The surface this nanobody covers lies on a fibronectin type-III domain-containing protein from jawed vertebrates. It combines strands bearing hydrophobic and charged side chains, a short helical stretch with an aspartate and a leucine, and neighboring loops. The structures and effects on binding described here are all predicted by computation, and none comes from experiment.

Target sequence: MSAGEAGCSLCPEHSYTEEAGSMQCHCKDDYYRLPLDPPSVPCTKPPTAPQTLGYSTRQSAVVLDWKPPEDSGGRTDITYNALCSRCAVTLQACGPCDSRIEFVPQQLGLVDTAVTVVNLLPYVNYTFRVEAVNGVSDLSPAPRMYVEITVAMSQGGWQPVVRTAVIWCAMLSLCNTIRITKDKNRIQRSAGLNKTVLVSALN

Starting nanobody: EVQLVESGGGQVETGGSLRLSCQASGSISSLLRLAWFRQRPGKEREFVATIRPSNNEATYGSSVKGRFTISRDNAKSTVYLQMNSLKPEDTAVYYCYARGFFDDSWGQGTQVTVSS

The predicted pose of the binder on its target:
Amino acid sequence: MSAGEAGCSLCPEHSYTEEAGSMQCHCKDDYYRLPLDPPSVPCTKPPTAPQTLGYSTRQSAVVLDWKPPEDSGGRTDITYNALCSRCAVTLQACGPCDSRIEFVPQQLGLVDTAVTVVNLLPYVNYTFRVEAVNGVSDLSPAPRMYVEITVAMSQGGWQPVVRTAVIWCAMLSLCNTIRITKDKNRIQRSAGLNKTVLVSALN
Amino acid sequence: EVQLVESGGGQVETGGSLRLSCQASGSISSLLRLAWFRQRPGKEREFVATIRPSNNEATYGSSVKGRFTISRDNAKSTVYLQMNSLKPEDTAVYYCYARGFFDDSWGQGTQVTVSS
């Protein structure tokens, strides 16, 4: 027997031989080897979902961030795909996000654990999914594992009609005494510091 | 959700050829991934071939390399699997698979039987 067989007395991790003494090592169920993987390396599997998906918002952008999967599946070639959908406010159906939305640096094949999504519309609920994939993920029939989060976009302090009106007043410095009640009534006091909008912007 | 319908399965002798087709209900050029899987009798569903719609990059399972070819026709929204030099161990139900942005779609499967 040659030195090669002596070095292959045991199959690599997550593989087995069908016959004693065989040089053919087969991957166990749910484990895979790429065609170009050397036969001496362990069989590997798809990664688990990314962990701890979070976000932060600015005006029309969201920064998504997450942690790597708890189980990389035994590979180091992990990348991430960020997916976006939007749902109608009425919760009737969700569909793909608007084509003008952009992912920075890219949507698919992310190497880092963060991505910025820009050109989002205000007052829209966006659902983002992040999935982790590795070189053998495409060989598995199992559903991809992902983590998701729904983000309700707002302009931060941007209120529909009332805020616009107050901002107009503040910008013109003409609405010194008109106060929008808060809360229930927004704003007020006398006195003329109305930014009521600007007051909310200044207060 | 994309709907997938396979056709082209049947019986064939060892060494023969078959071409499977998978018709998608919508554009396949915008999908993230297209693939064929199969389930042999008594076995788990296993990978056969995949193609990335954006650039035609294809990858094959080791048991079919050199014998099977995955391809697609975007105008017809169709994915193909050309199977040559068929062996009895290729007997299986073959499934078309597509991954869109938010959902995976599987076809109903088509039976391929290779007789000795």

Residues are numbered sequentially along each chain, not by an antibody scheme. At the start, the nanobody's framework residues F37, R45, F47 and W106 cover the target's L139, S140 and P141. CDR1 reaches target L108 and D138, while CDR3 lies against the strands. Every mutation is made in the nanobody and judged against the current lead, the best design so far.

Round 1 pairs F101Y with D104E, both in CDR3. F101 only grazes target L83, and D104 sits at the edge of target P143 and R144. The variant comes out ahead in the prediction and becomes the current lead. Y101 now rests on target P96, while E104 remains peripheral. An aromatic ring against proline is a plausible source of the gain, but this round cannot separate the two mutations.

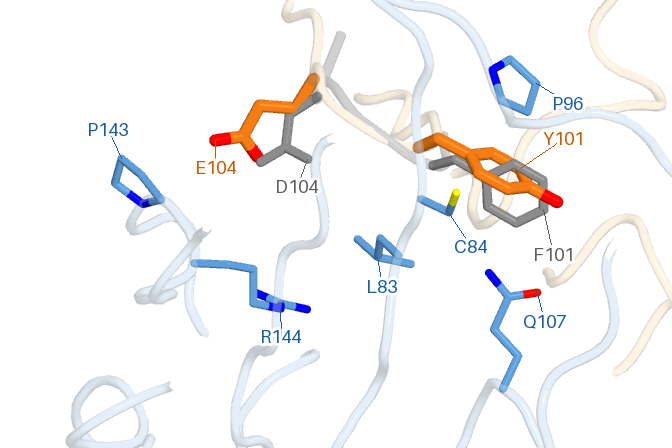
F101Y and D104E near target L83, P96, Q107, P143 and R144, with old side chains gray, new ones orange and target residues blue. These views use one predicted model apiece and draw its polar contacts as dashes; the text goes by what most predictions agree on, which may be fewer bonds.

Round 2 combines R33K in CDR1 with F102L in CDR3. R33 forms a salt bridge with target D138 and a hydrogen bond to its backbone. F102 lies on target C84, S85 and R129, with a backbone hydrogen bond to R129. Predicted affinity falls, and the pair is dropped. K33 keeps the arginine's contacts, but L102 leaves R129 and settles on target S85, G95 and P96. The strand site may prefer a flat ring, although the lysine could also contribute.

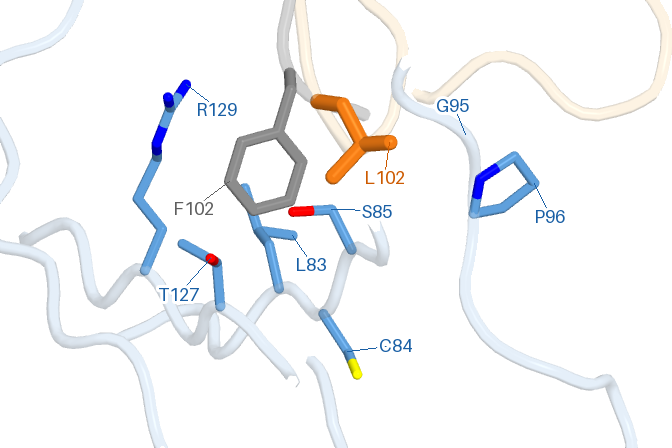
F102L with target L83, C84, S85, G95, P96, T127 and R129.

Round 3 brings R52Y and P53I into CDR2. R52 makes a salt bridge with target D138, and P53 has no lasting contact. Together the mutations are predicted to boost binding, and both join the current lead. Y52 lies against D138 and hydrogen-bonds to it, while I53 stays off the target. Tyrosine may suit an aspartate already paired with the nanobody's R33, or removing proline may let the loop settle differently.

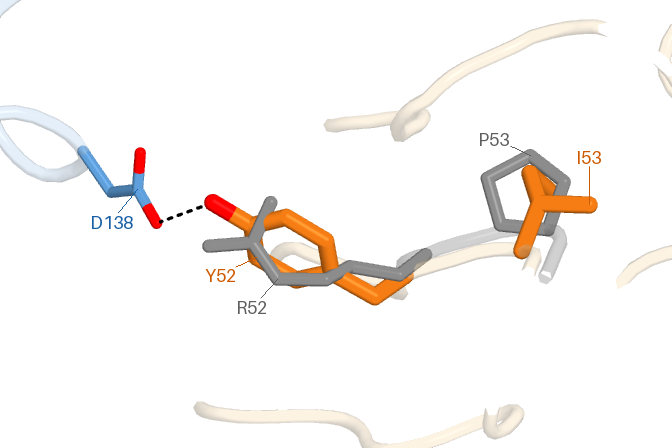
R52Y and P53I with target D138.

Round 4 tests F102W alone, where the phenylalanine covers target L83, C84, S85 and R129. The mutation is computed to be favorable and is carried forward. W102 keeps those contacts and the backbone hydrogen bond, and also reaches target T127. The broader indole ring probably covers more of the strand surface, including the long side chain of R129.

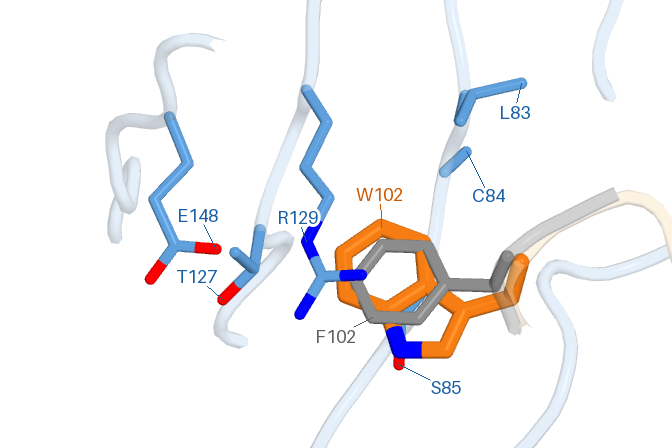
F102W with target L83, C84, S85, T127, R129 and E148.

In round 5 the mutation is R33K by itself. R33 is both salt-bridged to target D138 and packed against it, with target R144 nearby. This variant comes out behind in the prediction and is set aside. K33 retains the salt bridge but loses the packing, and a hydrogen bond that the nanobody's E104 makes to the R144 backbone in the current lead disappears. Charge alone seems insufficient, so arginine's reach and flat guanidinium group probably matter too.

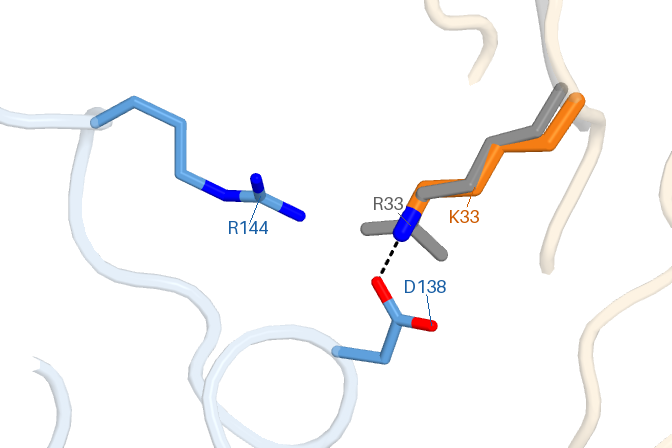
R33K with target D138 and R144.

Round 6 introduces W102E, replacing the ring that spans the target's strands from L83 to R129. Predicted affinity falls sharply, so tryptophan stays. E102 merely brushes target C84, S85 and P96, and the hydrogen bonds from position 102 and from E104 are lost. Glutamate might have paired with target R129, yet no salt bridge forms. The site appears to need coverage more than an opposite charge.

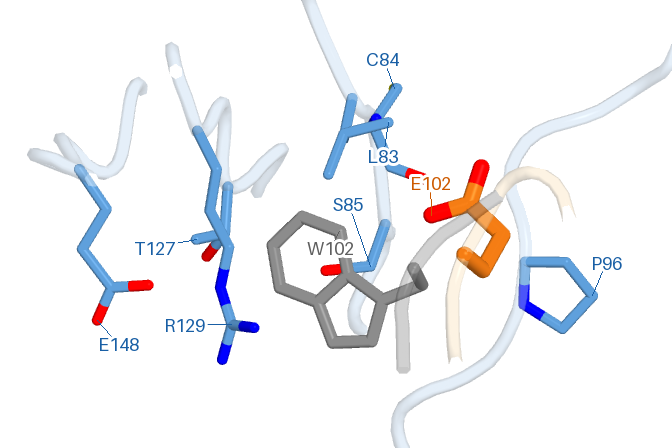
W102E with target L83, C84, S85, P96, T127, R129 and E148.

Round 7, Y52F, removes the hydroxyl from a tyrosine that touches and hydrogen-bonds to target D138. Predicted affinity is essentially unchanged, and the current lead keeps Y52. F52 makes only glancing contact with the aspartate. The hydrogen bond evidently adds little, perhaps because water can satisfy these polar groups about as well.

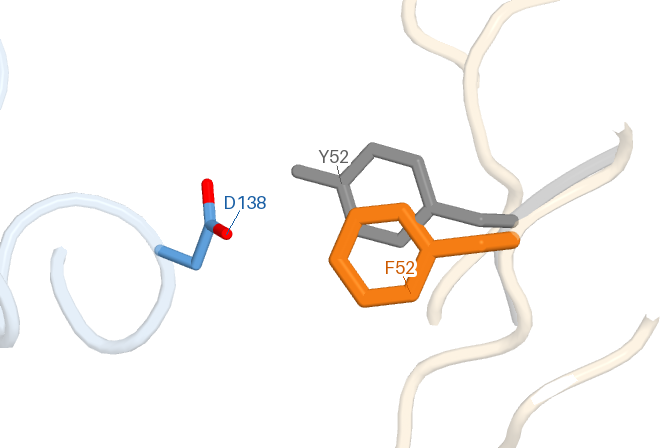
Y52F with target D138.

With E104D, round 8 shortens the side chain of the residue that hydrogen-bonds to the backbone of target R144. The variant comes out level in the prediction, and E104 is retained. D104 has no persistent contact, so this bond also looks dispensable. That hints that F101Y mattered more in round 1, although the design has changed since then.

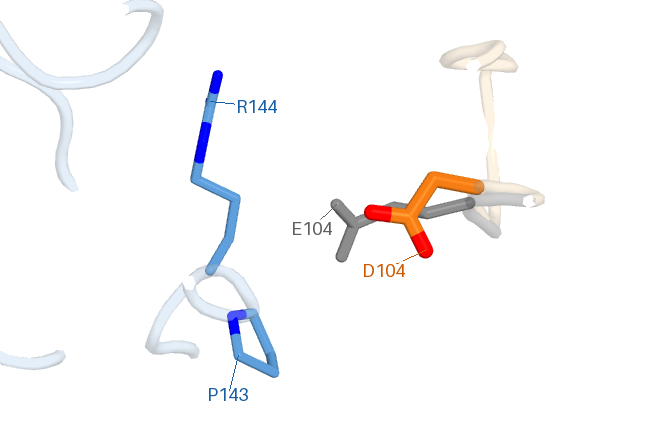
E104D with target P143 and R144.

Round 9 applies R33H and Y52L, altering both the salt bridge and the hydrogen bond to target D138. The pair is predicted to diminish binding greatly and is discarded. H33 only skims D138 and R144, and L52 leaves the target. The nanobody's R99 gains packing on R144, while E104 loses its bond. Histidine is short and mostly uncharged at neutral pH, so the missing salt bridge is a likely cause, though leucine's share is unknown.

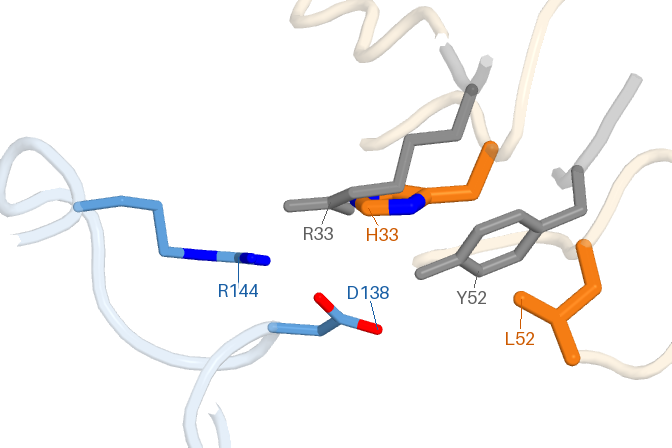
R33H and Y52L with target D138 and R144.

Round 10 returns two CDR3 residues to phenylalanine through Y101F and W102F. In the current lead, Y101 rests on target Q107 and W102 covers the strands. The combination is computed to be unfavorable and is not kept. F101 has just a light touch on target L83 and C84, and the E104 bond is gone. F102 reaches the same residues as tryptophan, even T127. Both the smaller ring, consistent with round 4, and the lost Q107 contact may contribute.

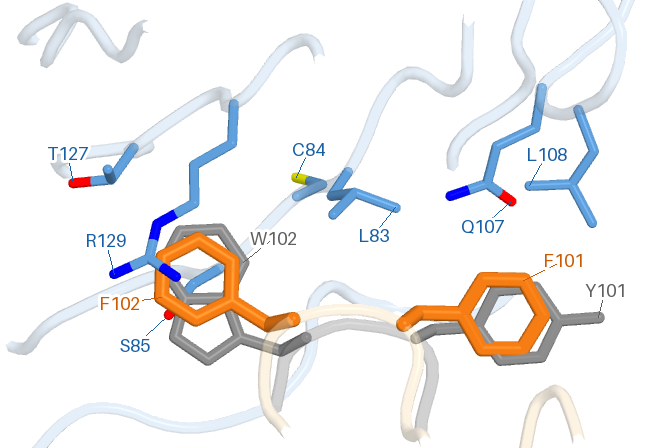
W102F and Y101F with target L83, C84, S85, Q107, L108, T127 and R129.

Round 11 makes W102Y and E104Y, replacing the indole on the target's strands and the glutamate at the backbone of target R144. The variant comes out far behind in the prediction, leaving the current lead in place. Its binding arrangement cannot be modelled reliably, so contacts offer no explanation and neither tyrosine can be singled out.

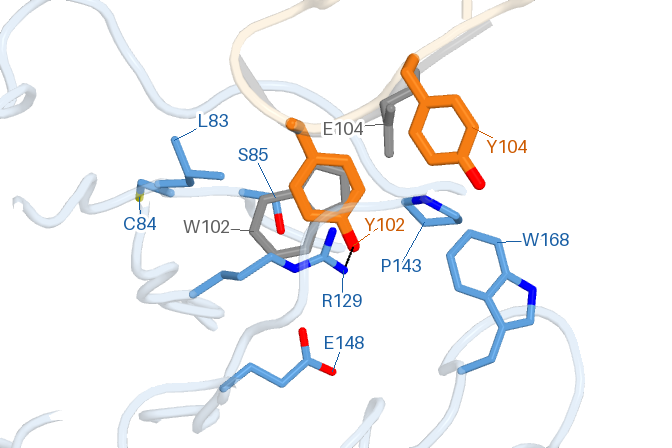
W102Y and E104Y with target L83, C84, S85, R129, P143, E148 and W168.

In round 12, R33L and E104Q remove the charges from the residues that meet target D138 and R144, respectively. Predicted affinity falls, and neither mutation is adopted. L33 hardly reaches D138, Q104 only brushes target P143, and the nanobody's R99 again packs against R144. Since the E104 bond seemed expendable in round 8, losing the salt bridge is the likelier cause.

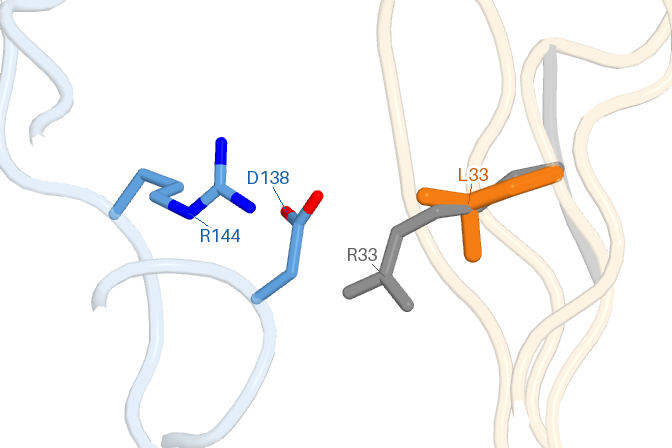
R33L with target D138 and R144.

Round 13 tries Y52K, placing a positive charge where tyrosine hydrogen-bonds to target D138. The computed effect is roughly neutral, and tyrosine stays. K52 has little contact with the aspartate and forms no salt bridge. Similar predictions for tyrosine, phenylalanine and lysine suggest a tolerant position, and leave open how much of the gain in round 3 came from P53I.

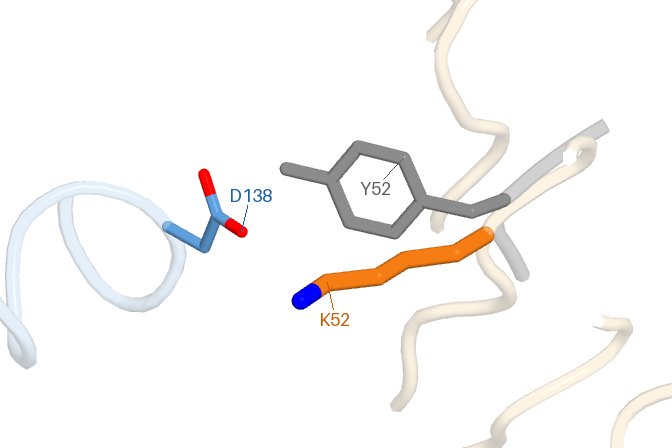
Y52K with target D138.

Round 14 makes R99G in CDR3. The arginine forms a salt bridge with target E131 while lying near the like charge of target R144. This single mutation is computed to be strongly unfavorable and is rejected. G99 has no stable contact and the E104 bond is lost, although the nanobody's R33 gains a hydrogen bond to the D138 backbone. The salt bridge probably outweighs any repulsion from R144, and glycine may also loosen the loop.

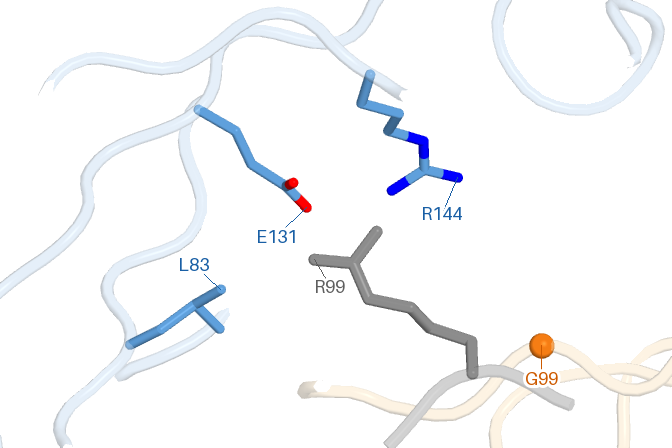
R99G with target L83, E131 and R144.

Round 15 couples W102F with D103G. W102 holds the strand site around target R129, whereas D103 has no regular partner on the target. The mutations are predicted to diminish binding markedly and are not taken up. F102 leaves the strands for target P96, and G103 grazes L83. Because phenylalanine occupies the strand site in other designs, glycine may have changed the loop's shape, though D103G is never tested alone.

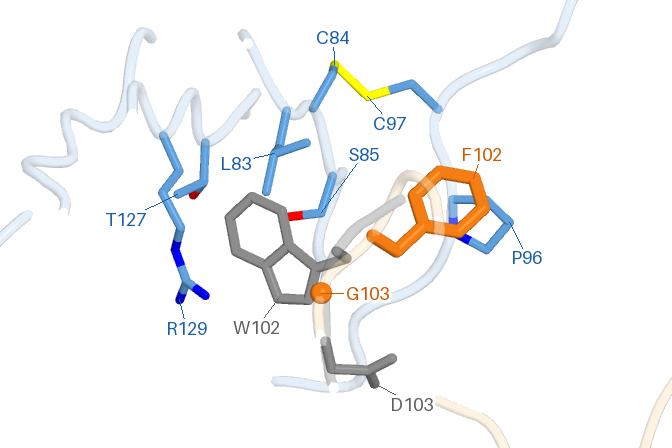
W102F and D103G with target L83, C84, S85, P96, C97, T127 and R129.

The best design overall is the lead from round 4, carrying R52Y, P53I, F101Y, F102W and D104E. It comes out far ahead of the starting nanobody in the prediction, with a confidently modelled interface.

Final nanobody: EVQLVESGGGQVETGGSLRLSCQASGSISSLLRLAWFRQRPGKEREFVATIYISNNEATYGSSVKGRFTISRDNAKSTVYLQMNSLKPEDTAVYYCYARGYWDESWGQGTQVTVSS

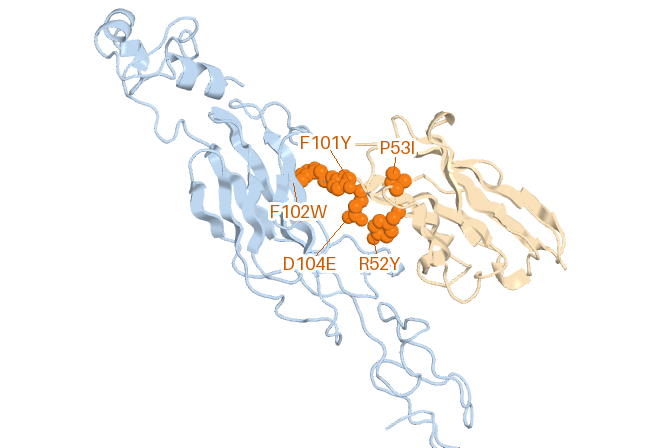
The final complex, with the target pale blue, the nanobody pale orange and the side chains that differ from the start as orange spheres.

For this target, the predictions favor three anchors on the binder: a broad aromatic at 102, preferably tryptophan, over the target's L83, C84, S85, T127 and R129; arginine at 33 against target D138; and arginine at 99 paired with target E131. Tyrosine at 101 and isoleucine at 53 are reasonable to keep, though neither is tested alone. Position 52 tolerates tyrosine, phenylalanine or lysine, and 104 accepts either acidic residue. The framework contacts with target L139 to P141 persist in the final design but are never varied. The predictions argue against shortening or neutralizing either anchoring arginine, even with lysine at 33, and against shrinking or charging the ring at 102. They also suggest caution with glycine in CDR3, even at a position that does not touch the target.